Mutations in a minibinder against a Mucilaginibacter phosphoribosylpyrophosphate synthetase

The starting design was a 75-residue minibinder that laid its first helix and first strand against phosphoribosylpyrophosphate synthetase from Mucilaginibacter. All structures and effects on binding described here came from computational prediction, not from experiments.

Target sequence: MNNYSNKEEAIIDLQKKGYEFDYVLKSENLLCVQNRELLNPDDFEIVETHLFEREAVNDRGCVIYAIASMHNGLKGILMIAFNTFTNGLSIHLWSKLSAALICQPT

Starting design: MMTREEAFEFAKGLVLLAELAKEYPTFTFTDDDGNTAITVNIDDENGGTVEVDYYEDDSVETFYFSLEEIKKALQ

Predicted structure:
């Protein structure tokens, strides 16, 4: 579901909803920047998925995921540029991220 | 072993991302144990392939998908 005009608006709104942590994509898992927690694919839930198309020649599109940790319920934002998928990502991690991506918003 | 249906679902997400980014690189994925590697190639003229290498069995499976069937499934 993508109700936002741009990625910055989406990030701000998600932060207001309690998604205040930042996740970074690693090859096998997600890393929470603030507490260095590692989340394997089975350790998190994808709550929202937002797609933003490329708008300029040097501006790549991205996907923004709202993530909830199953370990402790912490909520955070994962933003991925599309070219990060080209090498070395784990099969299990991609399968989970892609399933959320394909599932159309109602 | 991966089924054709699983390979198709794997490729659909990549086709969606490639179309949004207008980039069609070769995508590579690996199992952390080093037992399986998946290589996905998406060609804007010829469709897609998903190649799965099973290192424990020293075997390879290749799945072929038309770009048209992938795009239709995403609509």

Along the binder's first helix, Phe10, Leu14, Leu16, Leu17 and Leu20 covered a hydrophobic surface that included target Leu51, Phe82, Phe85, Trp94 and Leu101. In the following loop, binder Glu23 formed a salt bridge with target Arg60. The first strand then paired with target Gly88, Leu89 and Ile91 through the backbone of binder Thr28 and Thr30. Each mutant was made from the template, meaning the best design up to that point, which at first was the starting design.

The first mutant combined Phe10→Leu, Leu20→Phe and Glu23→Arg, and was predicted to bind far worse. It had no reliable placement on the target. In the template, Phe10 had rested on target Trp94, and Leu20 on target Leu51, Glu53 and Phe82. Reversing the charge that faced target Arg60 probably turned attraction into repulsion, although either hydrophobic exchange could also have spoiled the fit.

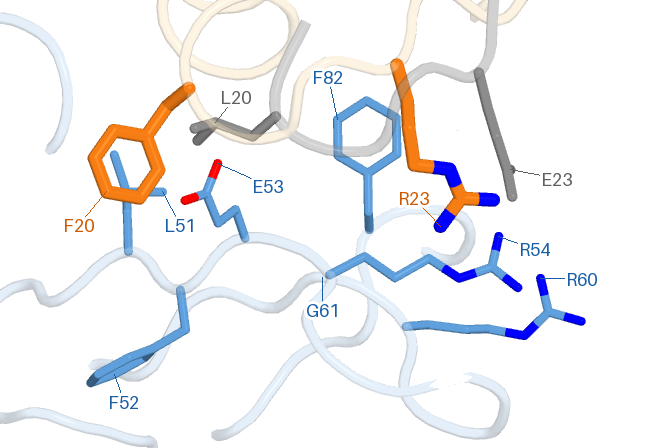
Leu20→Phe and Glu23→Arg near target Leu51, Glu53, Arg60 and Phe82, with old side chains in gray, new ones in orange and target residues in blue. Here and below, any dashes link polar atoms that lie close in one sampled model; the text follows the consensus of the predictions, so the two can differ.

With Leu14→Asp and Leu20→Met, the modelled interface improved. Asp14 still lay against target Trp94, and Met20 kept the leucine's neighbours, target Leu51, Glu53 and Phe82, while binder Phe10 lost its backbone hydrogen bond to that tryptophan. Flexible methionine may have suited its partly polar site, but the contacts did not explain the gain. Both mutations entered the template.

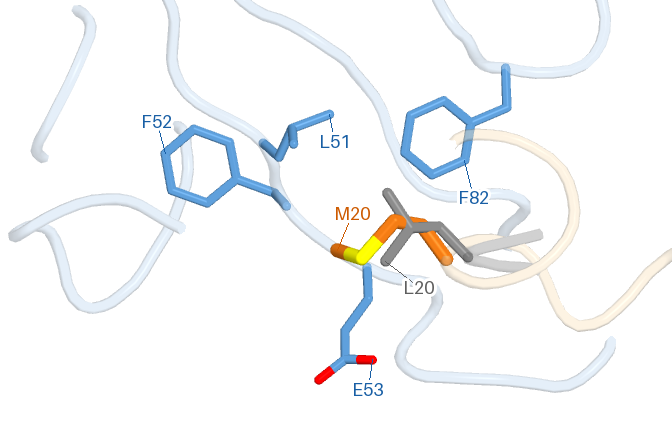
Leu20→Met beside target Leu51, Glu53 and Phe82.

Phe29→Met together with Asp32→Asn made the modelled interface deteriorate sharply, leaving the binder's position uncertain. Phe29 had reached from the first strand to target Leu89, Ile91 and Trp94, and Asp32 had sat close to the negative charge of target Glu28. Since an amide should ease that repulsion, losing the aromatic ring seemed the likelier cause.

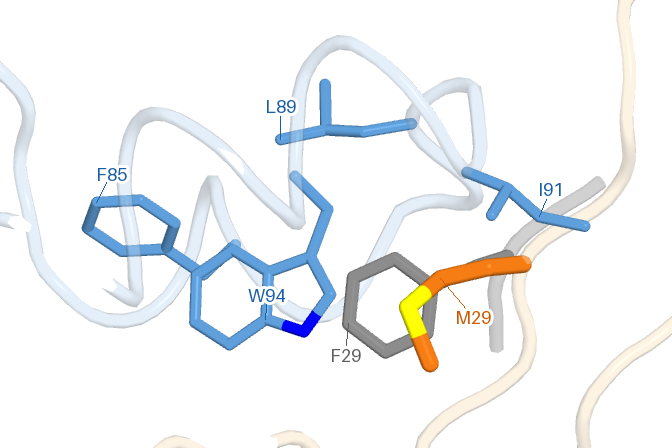
Phe29→Met among target Phe85, Leu89, Ile91 and Trp94.

A mutant carrying Phe10→Met and Asp32→Glu was predicted to bind worse. Where the phenylalanine had touched both target Ile91 and Trp94, methionine met only the tryptophan. The longer Glu32 came into contact with target Glu28 while keeping the same charge. Thinner hydrophobic cover and closer acids were both plausible costs.

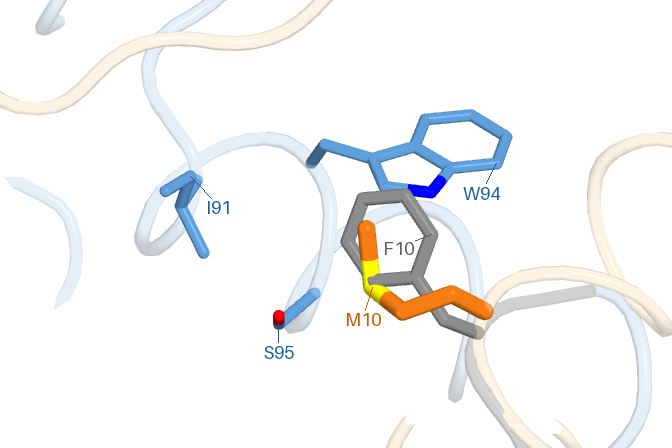
Phe10→Met next to target Ile91, Trp94 and Ser95.

When Glu9→Met was paired with Phe10→Ile, the modelled interface deteriorated. Position 9 was peripheral, with glutamate grazing target Ser98 and Ile102 and methionine only the latter. Ile10 held on to target Ile91 but lost Trp94, and a new hydrogen bond from binder Thr28 to the backbone of target Gly88 did not compensate. Spanning both hydrophobic partners apparently took the breadth of a ring.

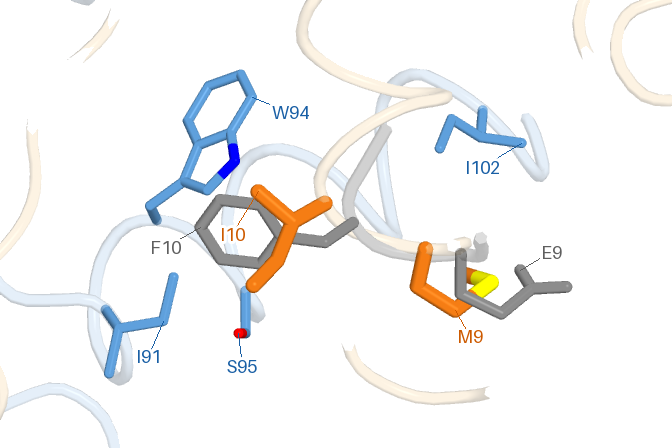
Phe10→Ile and Glu9→Met with target Ile91, Trp94, Ser95 and Ile102.

Leu17→Ile, Met20→Arg and Glu69→Asp came next, and the mutant was predicted to bind much worse, with no dependable bound arrangement. Leu17 had occupied the middle of the hydrophobic surface, among target Phe82, Phe85, Trp94 and Leu101. Branching nearer the backbone may have fitted poorly there, and Arg20 would have brought a charge beside target Leu51 and Phe82. Binder Glu69, on the second helix, had made no lasting contact.

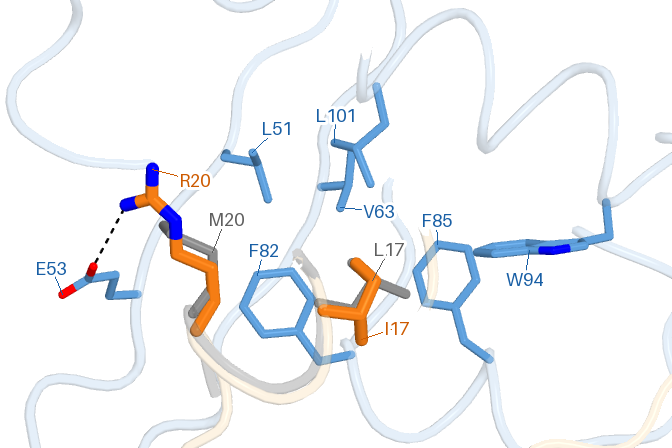
Leu17→Ile and Met20→Arg facing target Leu51, Glu53, Phe82, Phe85, Trp94 and Leu101.

After Leu17→Asn and Lys22→Val, the modelled interface deteriorated severely, and no convincing complex emerged. Binder Lys22, in the loop, had only brushed target Arg54. Suspicion therefore fell mainly on the asparagine, whose polar amide would have had to shed water to sit among the target's aromatic rings.

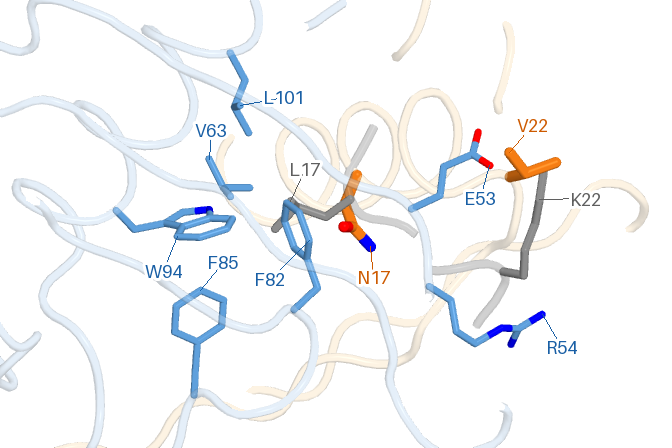
Leu17→Asn and Lys22→Val with target Arg54, Phe82, Phe85, Trp94 and Leu101.

The combination of Glu23→Tyr, Phe29→Tyr and Thr30→Leu was predicted to bind far worse and could not be placed with confidence. It removed the acid that, in this template, paired with target Arg54 and Arg60. It also added a hydroxyl to the ring facing target Leu89, Ile91 and Trp94, and replaced a strand-favoring threonine whose backbone bonded to the target. Their separate effects could not be told apart.

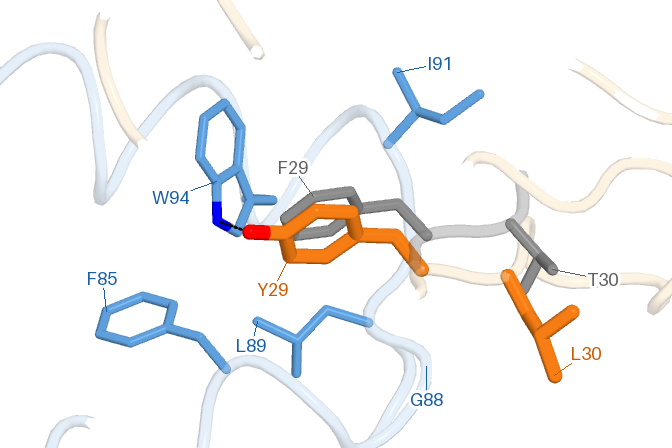
Phe29→Tyr and Thr30→Leu along target Gly88, Leu89, Ile91 and Trp94.

Glu23→Trp with Phe27→His caused a large deterioration of the modelled interface, and the binding mode was left unresolved. Tryptophan could not replace the glutamate's salt bridges to the target arginines. Histidine offered a smaller, more polar ring where binder Phe27 had leaned on target Thr86. Together they may have loosened the stretch leading from helix to strand.

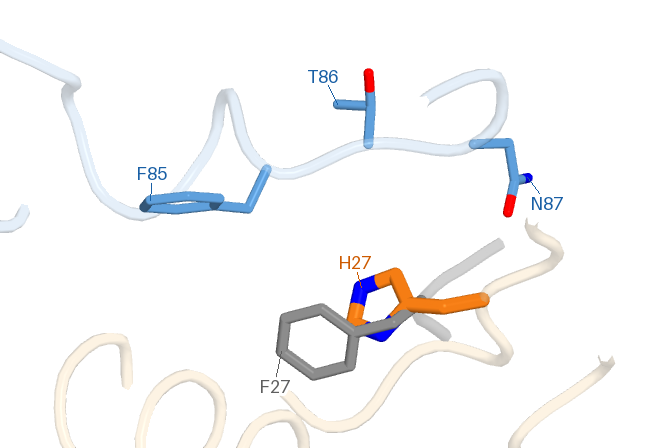
Phe27→His beside target Phe85, Thr86 and Asn87.

Gly13→Ser and Ala21→Val enlarged two small helix residues, and the result was predicted to bind much worse, with no settled position on the target. Gly13 had lain at the edge of contact with target Trp94, Ser98 and Ile102. Ala21 had touched target Phe82 and hydrogen-bonded through its backbone to target Arg54. Valine, bulkier and less suited to helices, may have disturbed that spot, though a polar serine could also have contributed.

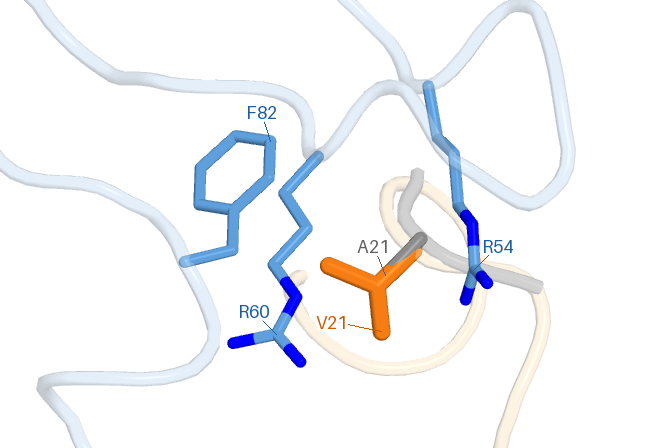
Ala21→Val near target Arg54, Arg60 and Phe82.

Introducing Phe10→Met and Thr30→Trp made the modelled interface deteriorate greatly. No trustworthy pose remained, whereas the earlier mutant containing Met10 had kept one despite losing that residue's contact with target Ile91. This pointed to the tryptophan, alone or in combination, whose bulk may have upset the strand's backbone pairing with target Leu89 and Ile91.

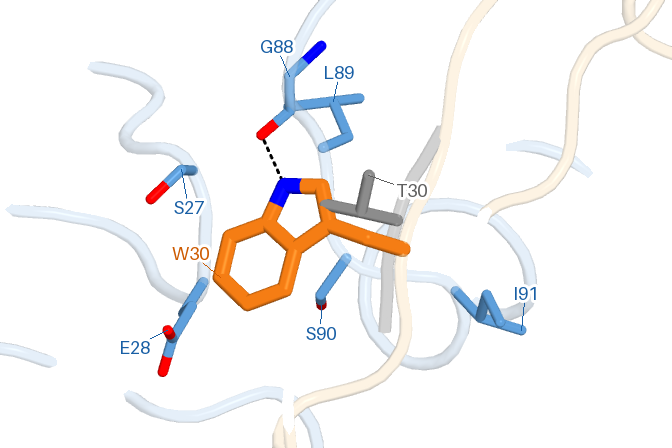
Thr30→Trp with target Glu28, Leu89, Ser90 and Ile91.

The mutant with Glu23→Asp and Leu74→Lys was predicted to bind worse. Aspartate kept the salt bridge to target Arg60 but not the one to Arg54, presumably for lack of reach. On the second helix, Leu74 had made glancing contact with target Thr106, and lysine found no steady partner. Binder Asp14 gained a hydrogen bond to target Trp94, which was not enough to offset the changes.

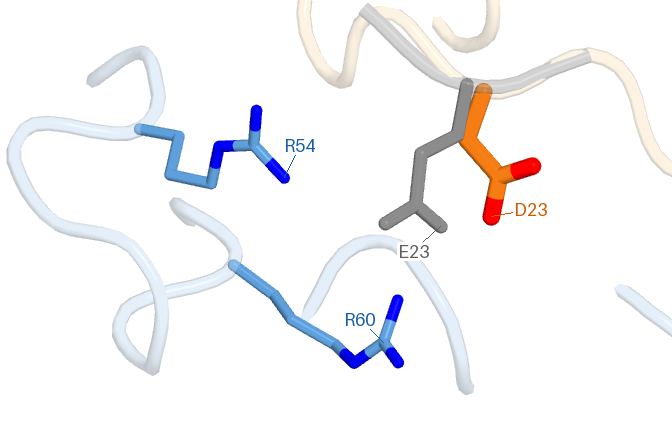
Glu23→Asp opposite target Arg54 and Arg60.

Under Phe10→Met, Pro25→Ile and Phe27→Met, the modelled interface deteriorated. Met10 again missed target Ile91. Binder Pro25 and Phe27 had both rested on target Thr86, but Ile25 only skimmed that residue and target Phe82, and Met27 lay on target Phe85 and Trp94 instead. Binder Leu17 also lost target Leu101. Trading rigid rings for more flexible residues may have weakened the fit overall.

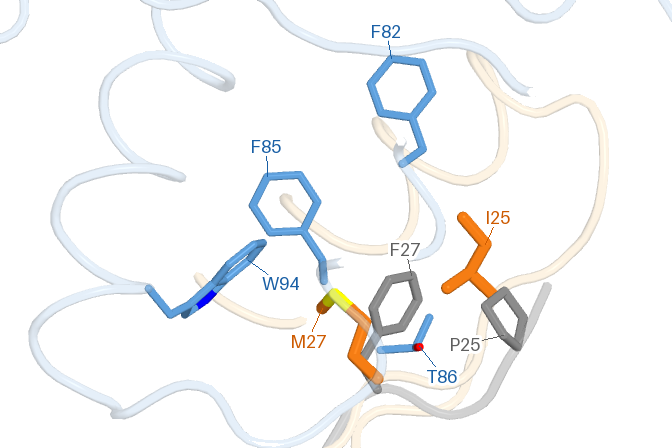
Phe27→Met and Pro25→Ile around target Phe82, Phe85, Thr86 and Trp94.

Met20→Ile and Asp32→Arg gave a mutant predicted to bind far worse, whose location on the target was unclear. Arginine might have been expected to attract target Glu28, yet no benefit showed in this pairing. Isoleucine may have been too stiff to follow methionine's path among target Leu51, Glu53 and Phe82, or the binder's loop may have relied on aspartate for its shape.

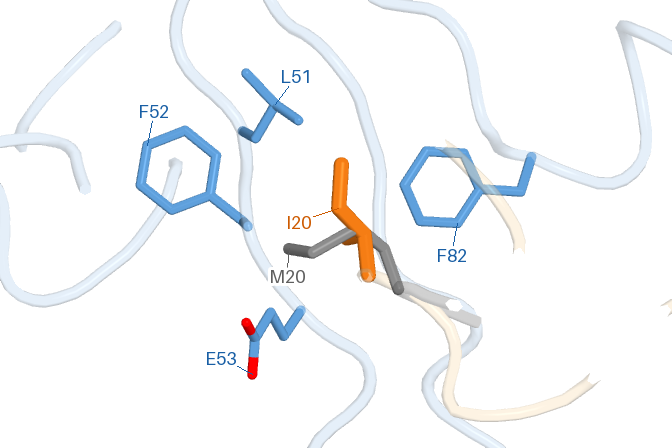
Met20→Ile beside target Leu51, Glu53 and Phe82.

With Glu9→Arg, Thr30→Val and Asp32→Glu, the modelled interface deteriorated drastically, and no well-defined complex was obtained. Binder Glu9 had scarcely met the target, and Glu32 retained the like charge near target Glu28. Valine preserves threonine's shape and can make the same backbone bonds, so the hydroxyl at position 30 may have mattered, but the accompanying mutations left that open.

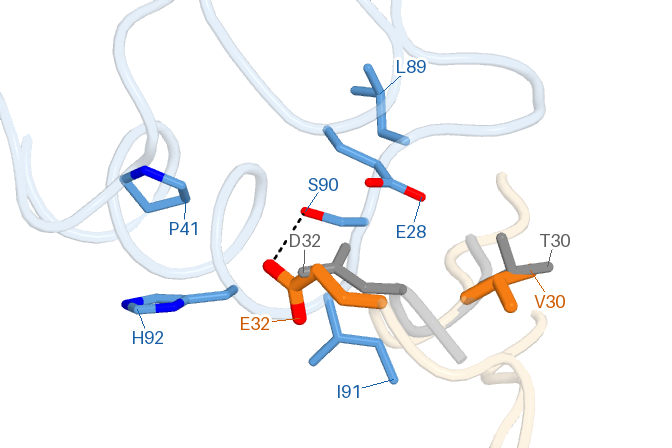
Thr30→Val and Asp32→Glu near target Glu28, Leu89, Ser90 and Ile91.

Gly13→Leu, Asp14→Phe and Ile70→Phe gave a mutant predicted to bind far better. Where glycine had hardly reached the target, Leu13 nestled against target Trp94, Leu97, Ser98 and Leu101, with a backbone hydrogen bond to the serine. Phe14 met target Phe82 and Phe85, whereas aspartate had lain on Trp94. Position 70, on the second helix, made no steady contact before or after.

The neighbouring contacts shifted too. Binder Glu9 and Phe10 gained backbone hydrogen bonds to target Ser98, and Phe10 reached target Ser95. In exchange, binder Leu17, Met20 and Glu23 parted from target Leu101, Phe82 and Arg54, respectively. Burying more hydrophobic surface under the helix probably outweighed those losses, though no single mutation could be credited. All three were carried into the template.

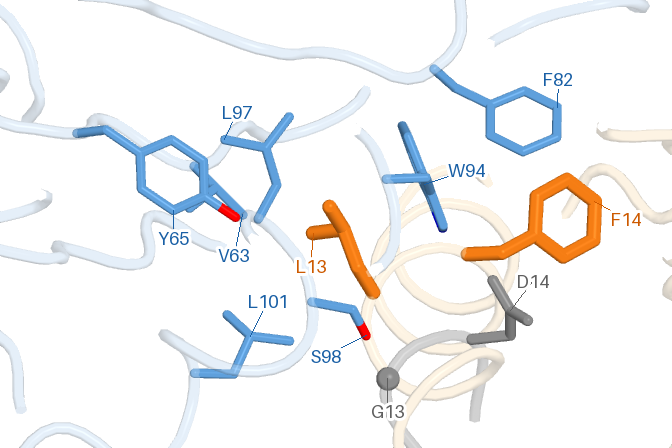
Gly13→Leu and Asp14→Phe facing target Phe82, Trp94, Leu97, Ser98 and Leu101.

Ala11→Met and Leu13→Asn followed, and the modelled interface deteriorated steeply, with no credible placement of the binder. Ala11 had only grazed target Ser98, while Leu13 had been surrounded by target Trp94, Leu97, Ser98 and Leu101. Asparagine is close to leucine in size but polar, which suggested that this site needed hydrophobic character as well as volume. Crowding by Met11 could not be excluded.

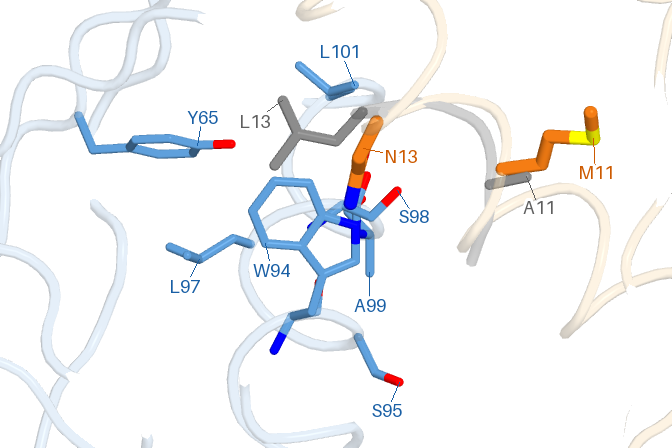
Leu13→Asn and Ala11→Met, laid onto the template's pose, near target Trp94, Leu97, Ser98 and Leu101.

The mutant bearing Thr28→Ser and Thr39→Val was predicted to bind better. Ser28 kept the threonine's backbone hydrogen bonds to target Asn87 and Gly88 and added a side-chain bond to Asn87. Position 39, on the second strand, had no stable target partner in either form, and binder Leu17 lost touch with target Trp94. The new bond may have secured the first strand, or valine may have steadied the binder's own sheet. Both mutations were kept.

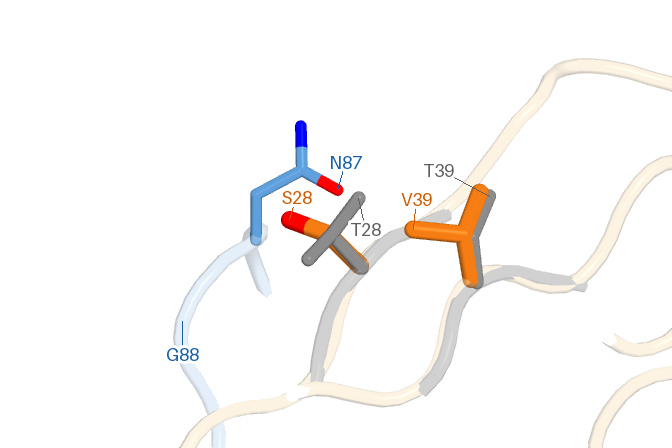
Thr28→Ser and Thr39→Val, with target Asn87 and Gly88.

That mutant was the best design overall. It carried Gly13→Leu, Leu14→Phe (by way of aspartate), Leu20→Met, Thr28→Ser, Thr39→Val and Ile70→Phe, and was predicted to bind far better than the starting design, with a confidently modelled interface.

Final design: MMTREEAFEFAKLFVLLAEMAKEYPTFSFTDDDGNTAIVVNIDDENGGTVEVDYYEDDSVETFYFSLEEFKKALQ

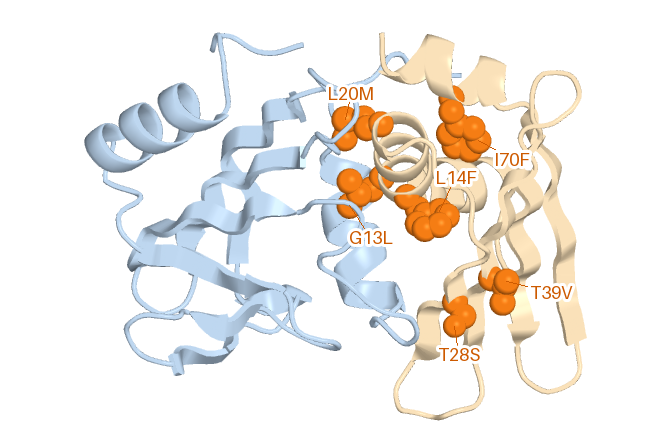
The whole final complex, with the target in pale blue, the binder in pale orange and side chains that differ from the start as orange spheres.

Against this target, the predictions favored a helix with a broad hydrophobic face. On the binder, that meant phenylalanine at 10 to span target Ile91 and Trp94, leucine at 13 against target Trp94, Leu97 and Leu101, and phenylalanine at 14 with leucine at 17 over target Phe82 and Phe85. Flexible methionine at 20 and small alanine at 21 completed the face, followed by glutamate at 23 to pair with target Arg60. They also favored a strand bonded to the backbone of target Gly88, Leu89 and Ile91, with phenylalanines at binder positions 27 and 29, serine at 28 and threonine at 30.

The predictions disfavored mutants with polar side chains at binder positions 13 or 17, non-aromatic ones at 10, or replacements for Glu23, Phe27, Phe29 or Thr30. No mutant that altered binder Asp32 improved, despite its like-charged neighbour. Because mutations always came in groups, these preferences for individual positions remained inferences.